The binder covers an acidic helix with an exposed hydrophobic patch, plus neighbouring loops, on the tr-type G domain of bovine mitochondrial elongation factor Tu. Every structure and outcome here is computed, with nothing measured.

Target: KPHVNVGTIGHVDHGKTTLTAAITKILAEGGGAKFKKYEEIDNAPEERARGITINAAHVEYSTAARHYAHTDCPGHADYVKNMITGTAPLDGCILVVAANDGPMPQTREHLLLARQIGVEHVVVYVNKADAVQDSEMVELVELEIRELLTEFGYKGEETPIIVGSALCALEQRDPELGLKSVQKLLDAVDTYIPVPT

Starting minibinder: RDLIRRVRDFLLDRYRRRDGDEDLIDDLEDFFNDIIDRHDFDDWDDREILKFVLRLFRRFRERRERR

Structure prediction before any mutation:
């Protein structure tokens, strides 16, 4: 299987670490990952006390098609630079945006950094969709994200955007927003992010 | 009309959570109330309304940043 390096980027508290945990949980049931609890991914006591990720966390998992080295990027721009300039370049990113917040300043900062280091493919996960009852407001957020991607030179209209709730997936609630959304995300990552040459 | 009010309330809630800048929130509320008062969206589909509002919202932010 090809090896692909991916990272989650996005604003603090938008659920990057929860999504990473949900991915490993779902794939662990099929033998493609070892489930990592939230606490194991977010390992600094200061990070837990503040609810932010200071240092990058690394997990590995496999789909039927690929092996992934997945870096869970910290939310603060200063720490993301350190992770992005690490030893292994990213082949693609998963941009996590909370549905109730929409794009935030760190969302823009992370996309700028990704563009500057040459990441050409981004897949978006609109998280916390269970907190937004009005589906037309979720559509507004999707439009905001597509405009933002286009602003930074990505193909906003062609970018896969998956709507869901990583927490629902992790807690095995609401399969449409939970489990199925993470499966759709993994399918999009498998197909949209190219295998490195 | 009802969609624009929902967009207004959604975006105001978002900005109140972000920074608590009362002048920005007041200006944003006035911006949306002007859109609601000045436009008739009865013949527009929802996606057209959302795109229009986002375009105007972007201009609002750009003007405010120049100040």
């Amino acid at each position: 299987k090809p090896h692909v390096n991916v990272g989650t980027i996005g604003h603090v508290d938008h659920g990057k670490t929860t999504l990473t945990a949900a991915i490993t949980k779902i794939l662990a049931e099929g033998g493609g990952a070892k489930f990592k609890k939230y606490e194991e991914i977010d390992n600094a006591p200061e990070e837990r006390a503040r609810g932010i990720t200071i240092n990058a966390a690394h997990v590995e998992y496999s789909t039927a098609a690929r092996h992934y080295a997945h870096t869970d990027c910290p939310g603060h721009a200063d720490y993301v630079k350190n992770m992005i300039t690490g030893t292994a370049p990213l082949d693609g990113c998963i941009l996590v945006v909370a549905a109730n917040d929409g794009p935030m300043p760190q969302t823009r900062e992370h996309l700028l950094l990704a563009r500057q280091i040459g990441v050409e493919h981004v897949v978006v996960y609109v998280n916390k969709a269970d907190a937004v009852q009005d589906s037309e407001m979720v559509e507004l957020v999707e439009l905001e994200i597509r405009e933002l991607l286009t602003e930074f030179g990505y193909k906003g209209e062609e970018t896969p955007i998956i709507v869901g709730s990583a927490l629902c997936a992790l807690e095995q609630r609401d399969p449409e927003l939970g489990l199925k959304s993470v499966q759709k995300l993994l399918d999009a990552v498998d197909t949209y992010i190219p295998v490195p040459t | 009309r009802d969609l624009i009010r929902r967009v207004r309330d959604f975006l105001l809630d978002r900005y109140r959570r972000r920074d608590g800048d009362e002048d920005l929130i007041d200006d944003l509320e006035d911006f949306f109330n002007d859109i609601i008062d000045r436009h008739d969206f009865d013949d527009w589909d929802d996606r057209e309304i959302l795109k229009f509002v986002l375009r105007l919202f972007r201009r609002f932010r750009e003007r405010r940043e120049r100040r």

The binder's first and third helices meet over target L140, with arginines reaching the surrounding acidic side chains. Each variant changes binder residues in the baseline, the best design so far.

## Variant 1

Q: What does R1Q+R18W+D30G+D46N do?

A: It is predicted to strengthen binding and becomes the baseline. In helix 3, N46 replaces a like-charge encounter with target E136 with a hydrogen bond, a plausible source of the gain. In helix 1, W18 gives up hydrogen bonds to the target backbone and lies against target H11 and M104. Binder positions 1 and 30 make no lasting contact.

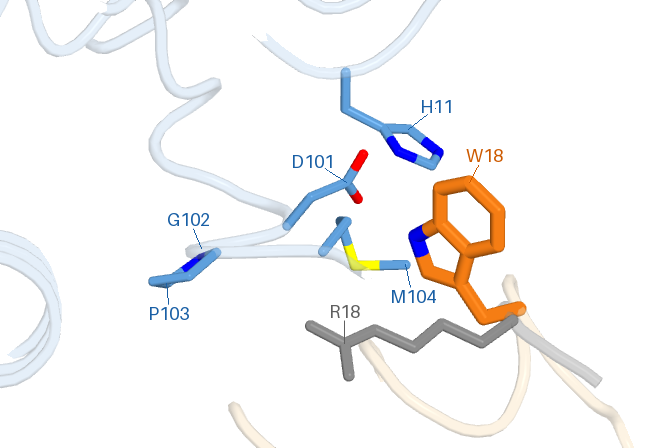
R18W near target H11, D101, G102, P103 and M104, with the old side chain gray, the new orange and target residues blue. Only one of the repeated predictions is pictured each time, with dashes for its possible hydrogen bonds; the discussion ignores those that don't recur across predictions.

## Variant 2

Q: How does L54I fare?

A: Predicted binding is about the same, so the baseline stays. Both isomers reach from helix 3 to target L140, L143 and E144, suggesting that either shape fits.

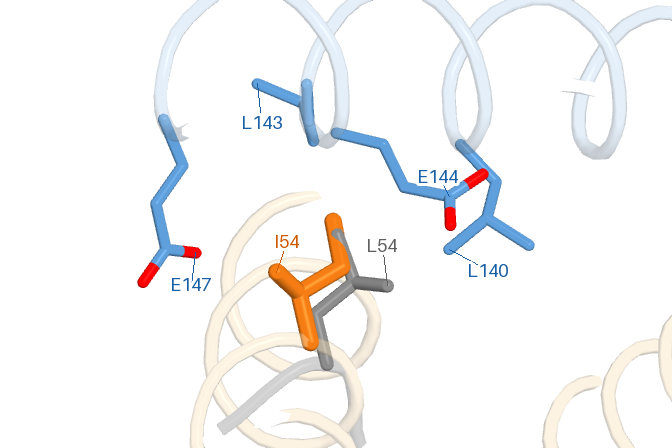
L54I beside target L140, L143, E144 and E147.

## Variant 3

Q: What about V7I+L50M+L54I+R63E?

A: The set leaves predicted binding essentially unchanged and is dropped. Binder I7 keeps valine's partners, target M137 and L140, and position 63 stays off the interface. Binder M50 adds target E136, while I54 and R55 reach target E147. Lost helix 1 packing and binder E62 nearing target E151 may offset these gains.

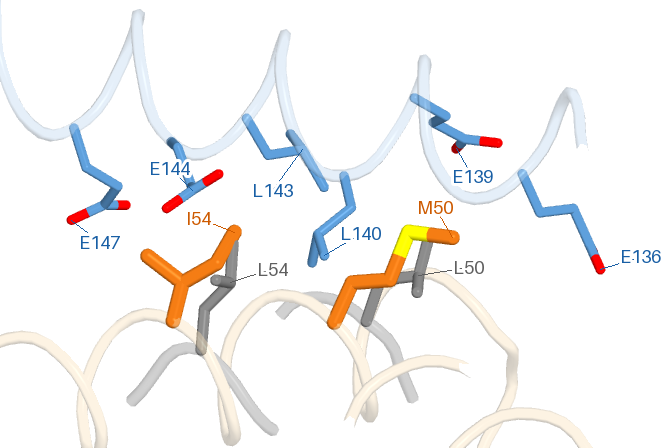
L50M+L54I with target E136, E139, L140, L143, E144 and E147.

## Variant 4

Q: What follows from R6Y+R17T+W18Y+L54K?

A: It is predicted to weaken binding greatly and is discarded. No reliable pose emerges, so only the old contacts offer clues. Binder R6 formed salt bridges with target D134 and E136, as R17 did with target D101. Both arginines are gone, and K54 brings charge to a site facing target leucines.

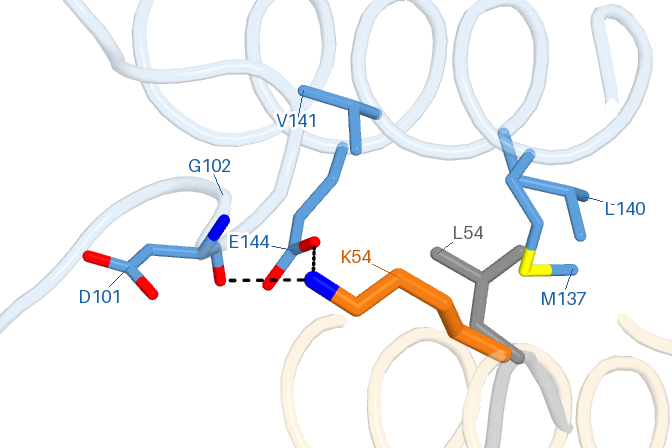
L54K, with the baseline overlaid on the new pose, near target D101, M137, L140, V141 and E144.

## Variant 5

Q: How does R14K+W18T+N46H compare?

A: Binding is predicted to weaken, and the baseline holds. In helix 1, K14 still hydrogen-bonds to the target backbone but loses arginine's salt bridge to target E144, perhaps through shorter reach. Binder T18 touches only target M104, and H46 shifts the hydrogen bond from target E136 to E139. Any of these could contribute.

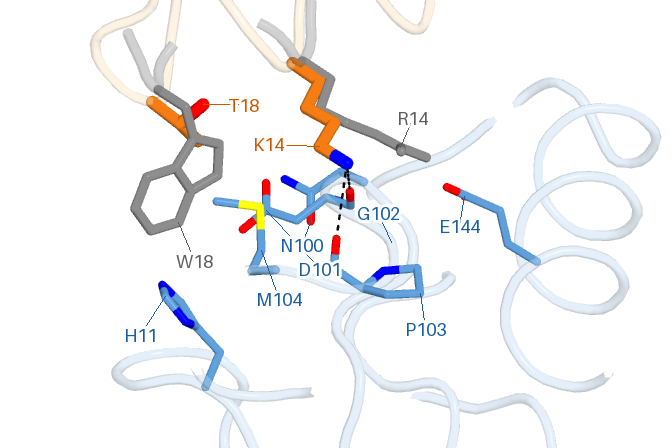
R14K+W18T near target H11, D101, P103, M104 and E144.

## Variant 6

Q: What comes of L11Y+L50M+L54I?

A: Together they are predicted to strengthen binding, and all are carried forward. Binder L11 only grazed target L140; Y11 rests against it and hydrogen-bonds to target E144. Binder M50 and I54 extend to target E136 and E147, and R55 gains a salt bridge to the latter. Because those two changes appeared earlier without a gain, tyrosine is the likeliest contributor, though it is never tested alone.

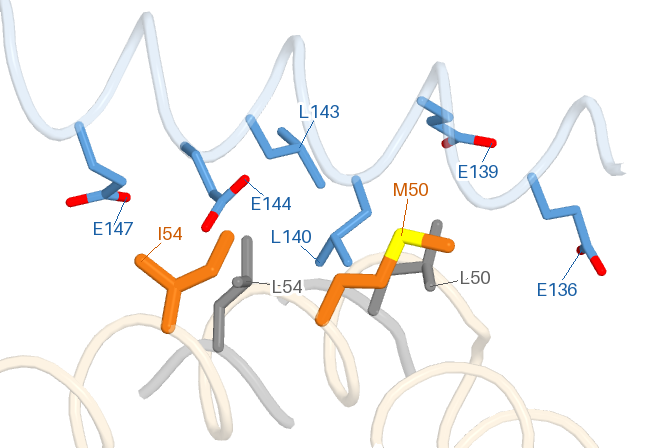
L50M+L54I against target E136, E139, L140, L143, E144 and E147.

## Variant 7

Q: What is the effect of I54V?

A: Little difference in binding is predicted, and I54 stays. The smaller valine loses target L140 but keeps L143, E144 and E147. A new salt bridge from binder R58 to target E147 may compensate.

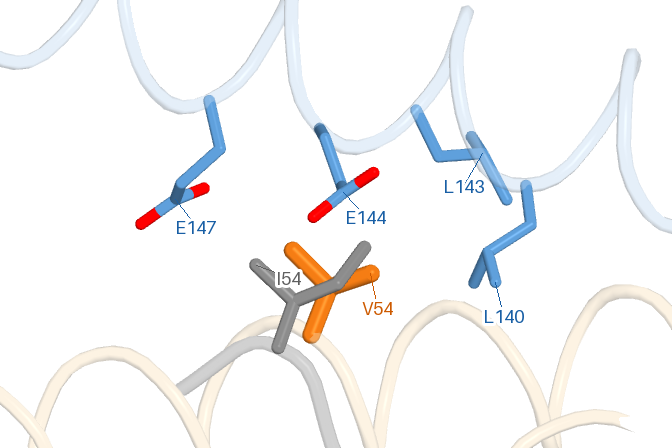
I54V beside target L140, L143, E144 and E147.

## Variant 8

Q: How does R6V+R14L+R61E fare?

A: This combination is predicted to weaken binding sharply and is dropped. The binder cannot be placed with confidence. Valine and leucine cannot reproduce the salt bridges to target D134, E136 and E144, which probably outweighs any relief from removing binder R61, in helix 3, from beside target R108.

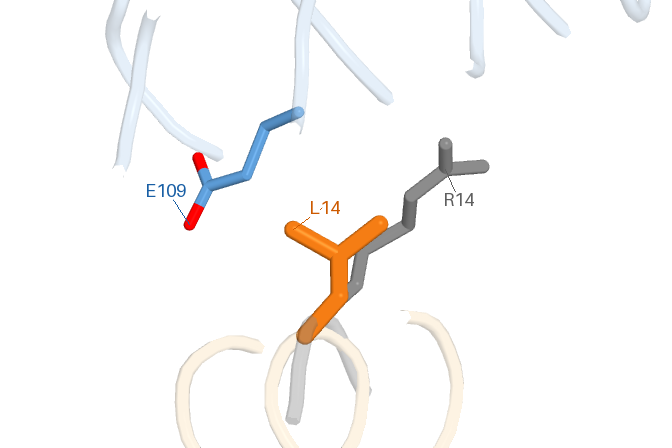
R14L, with the baseline overlaid on the new pose, near target E109.

## Variant 9

Q: What does R6Y+R14N+R61W do?

A: A large weakening of binding is predicted, leaving the baseline in place. The pose is again uncertain. Tyrosine and asparagine can form hydrogen bonds, but neither supplies the positive charge that the target's acidic residues appear to favor here.

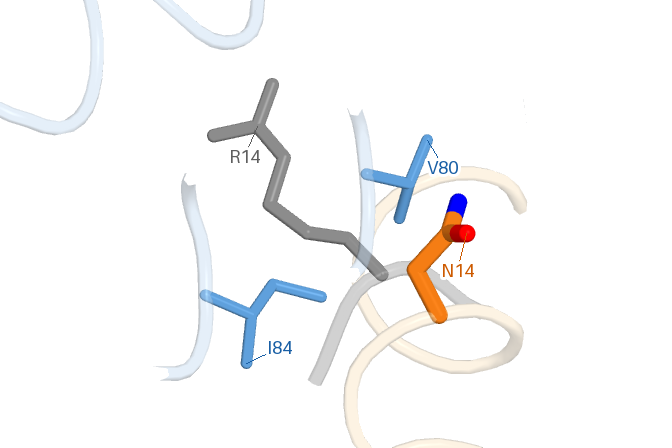
R14N, with the baseline overlaid on the new pose, near target V80 and I84.

## Variant 10

Q: What about R6I+N46Y+M50F+K51E?

A: These changes are predicted to weaken binding severely, and none is kept. Without a dependable pose, the new contacts are unknown. Possible causes are losing binder R6's salt bridges, crowding the target helix with two aromatic rings, and adding glutamate near an acidic surface.

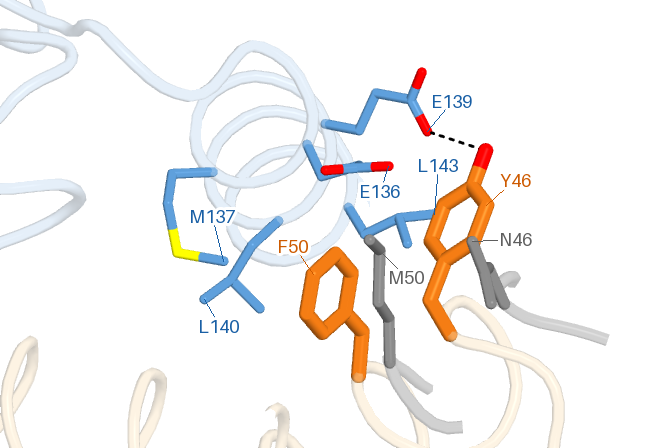
M50F+N46Y with target E136, M137, E139, L140 and L143.

## Variant 11

Q: How does W18R+M50L+F52E compare?

A: Predicted binding stays roughly level, so the baseline remains. Binder R18 regains backbone hydrogen bonds to target D101 and P103 while still touching M104, apparently a fair exchange for tryptophan's packing. Binder L50 loses target E136 but keeps its other partners, and position 52 has no stable contact either way.

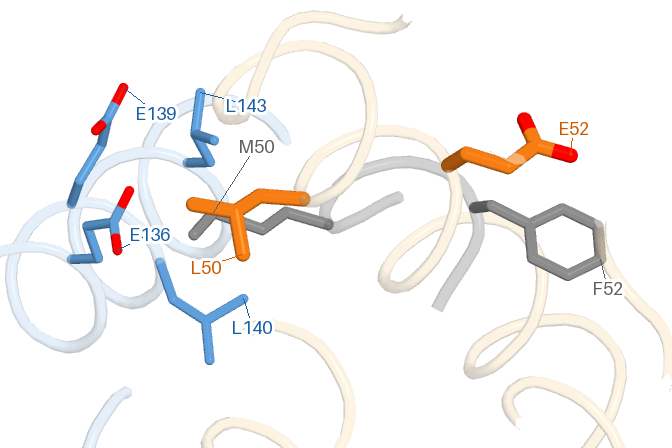
M50L+F52E with target E136, E139, L140 and L143.

## Variant 12

Q: What follows from W18I+M50L+R61L?

A: Binding is predicted to weaken slightly, and the variant is set aside. Binder I18 keeps target M104 but loses P105, without arginine's hydrogen bonds to compensate. Binder L50 and L61 no longer reach target E136 and R108, respectively. Thinner packing may explain the small cost.

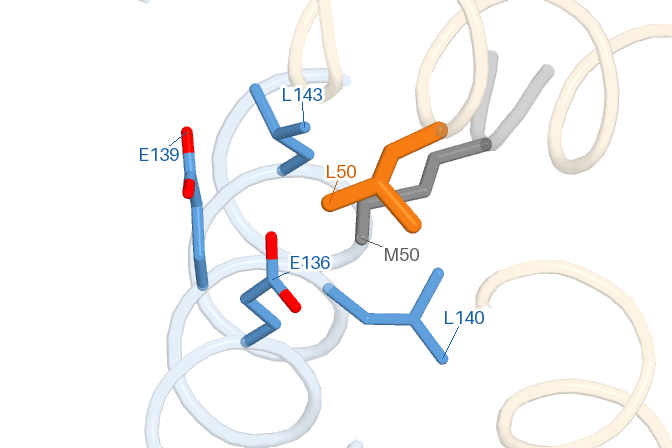
M50L beside target E136, E139, L140 and L143.

## Variant 13

Q: What is the effect of R6W+W18F+M50L?

A: It is predicted to weaken binding greatly and is not adopted. Binder W6 lies against target E136, M137 and L140, and F18 against target D101 and M104. However, both salt bridges at position 6 vanish, and binder N46's hydrogen bond and position 50's packing with target E136 are lost. Aromatic bulk seems a poor substitute for charge pairing.

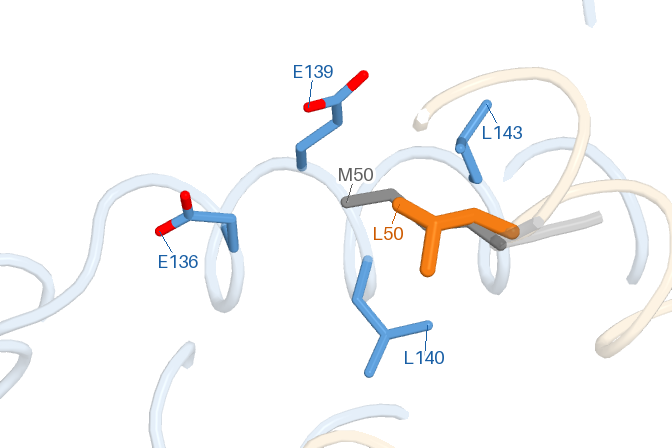
M50L near target E136, E139, L140 and L143.

## Variant 14

Q: What does D2S do?

A: The change is predicted to strengthen binding slightly and is kept. Neither residue at this binder loop position holds a contact with the target, so contacts do not explain the gain.

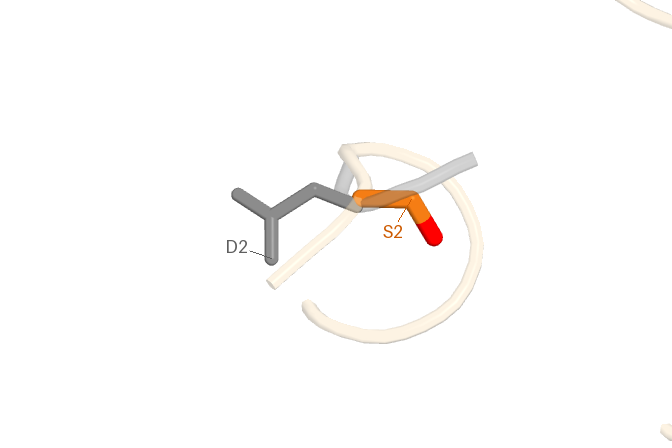
D2S, with no target residue close enough to draw.

## What the target wants

The best design overall carries R1Q+D2S+L11Y+R18W+D30G+D46N+L50M+L54I. It is predicted to bind far more strongly than the start, with a confidently modelled interface.

Final design: QSLIRRVRDFYLDRYRRWDGDEDLIDDLEGFFNDIIDRHDFDDWDNREIMKFVIRLFRRFRERRERR

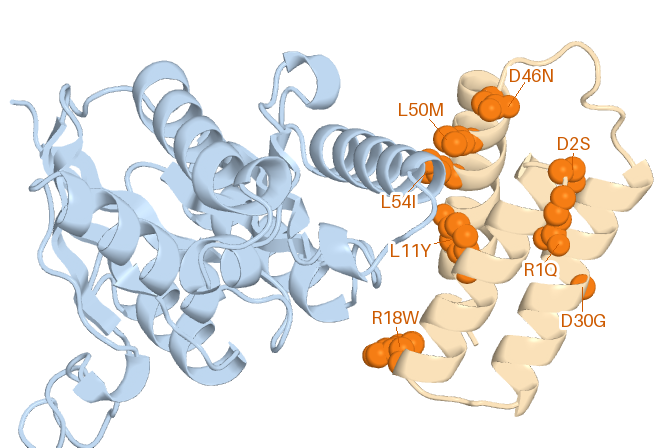
The final complex, with the target pale blue, the binder pale orange and side chains that differ from the start as orange spheres.

The predictions favor a hydrophobic centre with a positively charged rim. Binder V7, F10, Y11, M50 and I54 cover target M137, L140, V141 and L143, with Y11 also hydrogen-bonding to target E144. Position 50 appears to accept leucine or methionine, and position 54 leucine, isoleucine or valine.

At the rim, binder R6 pairs with target D134 and E136, and binder R14, R17, R47, R55 and R58 pair with target E144, D101, E139, E147 and E151, respectively. Neutral asparagine seems to suit binder position 46, and tryptophan or arginine position 18.

Above all, the predictions argue against replacing binder R6 or R14. Every variant lacking either is predicted to bind more weakly, although other changes always accompany the loss. More tentatively, they disfavor acidic side chains facing target E136 and charge within the hydrophobic centre.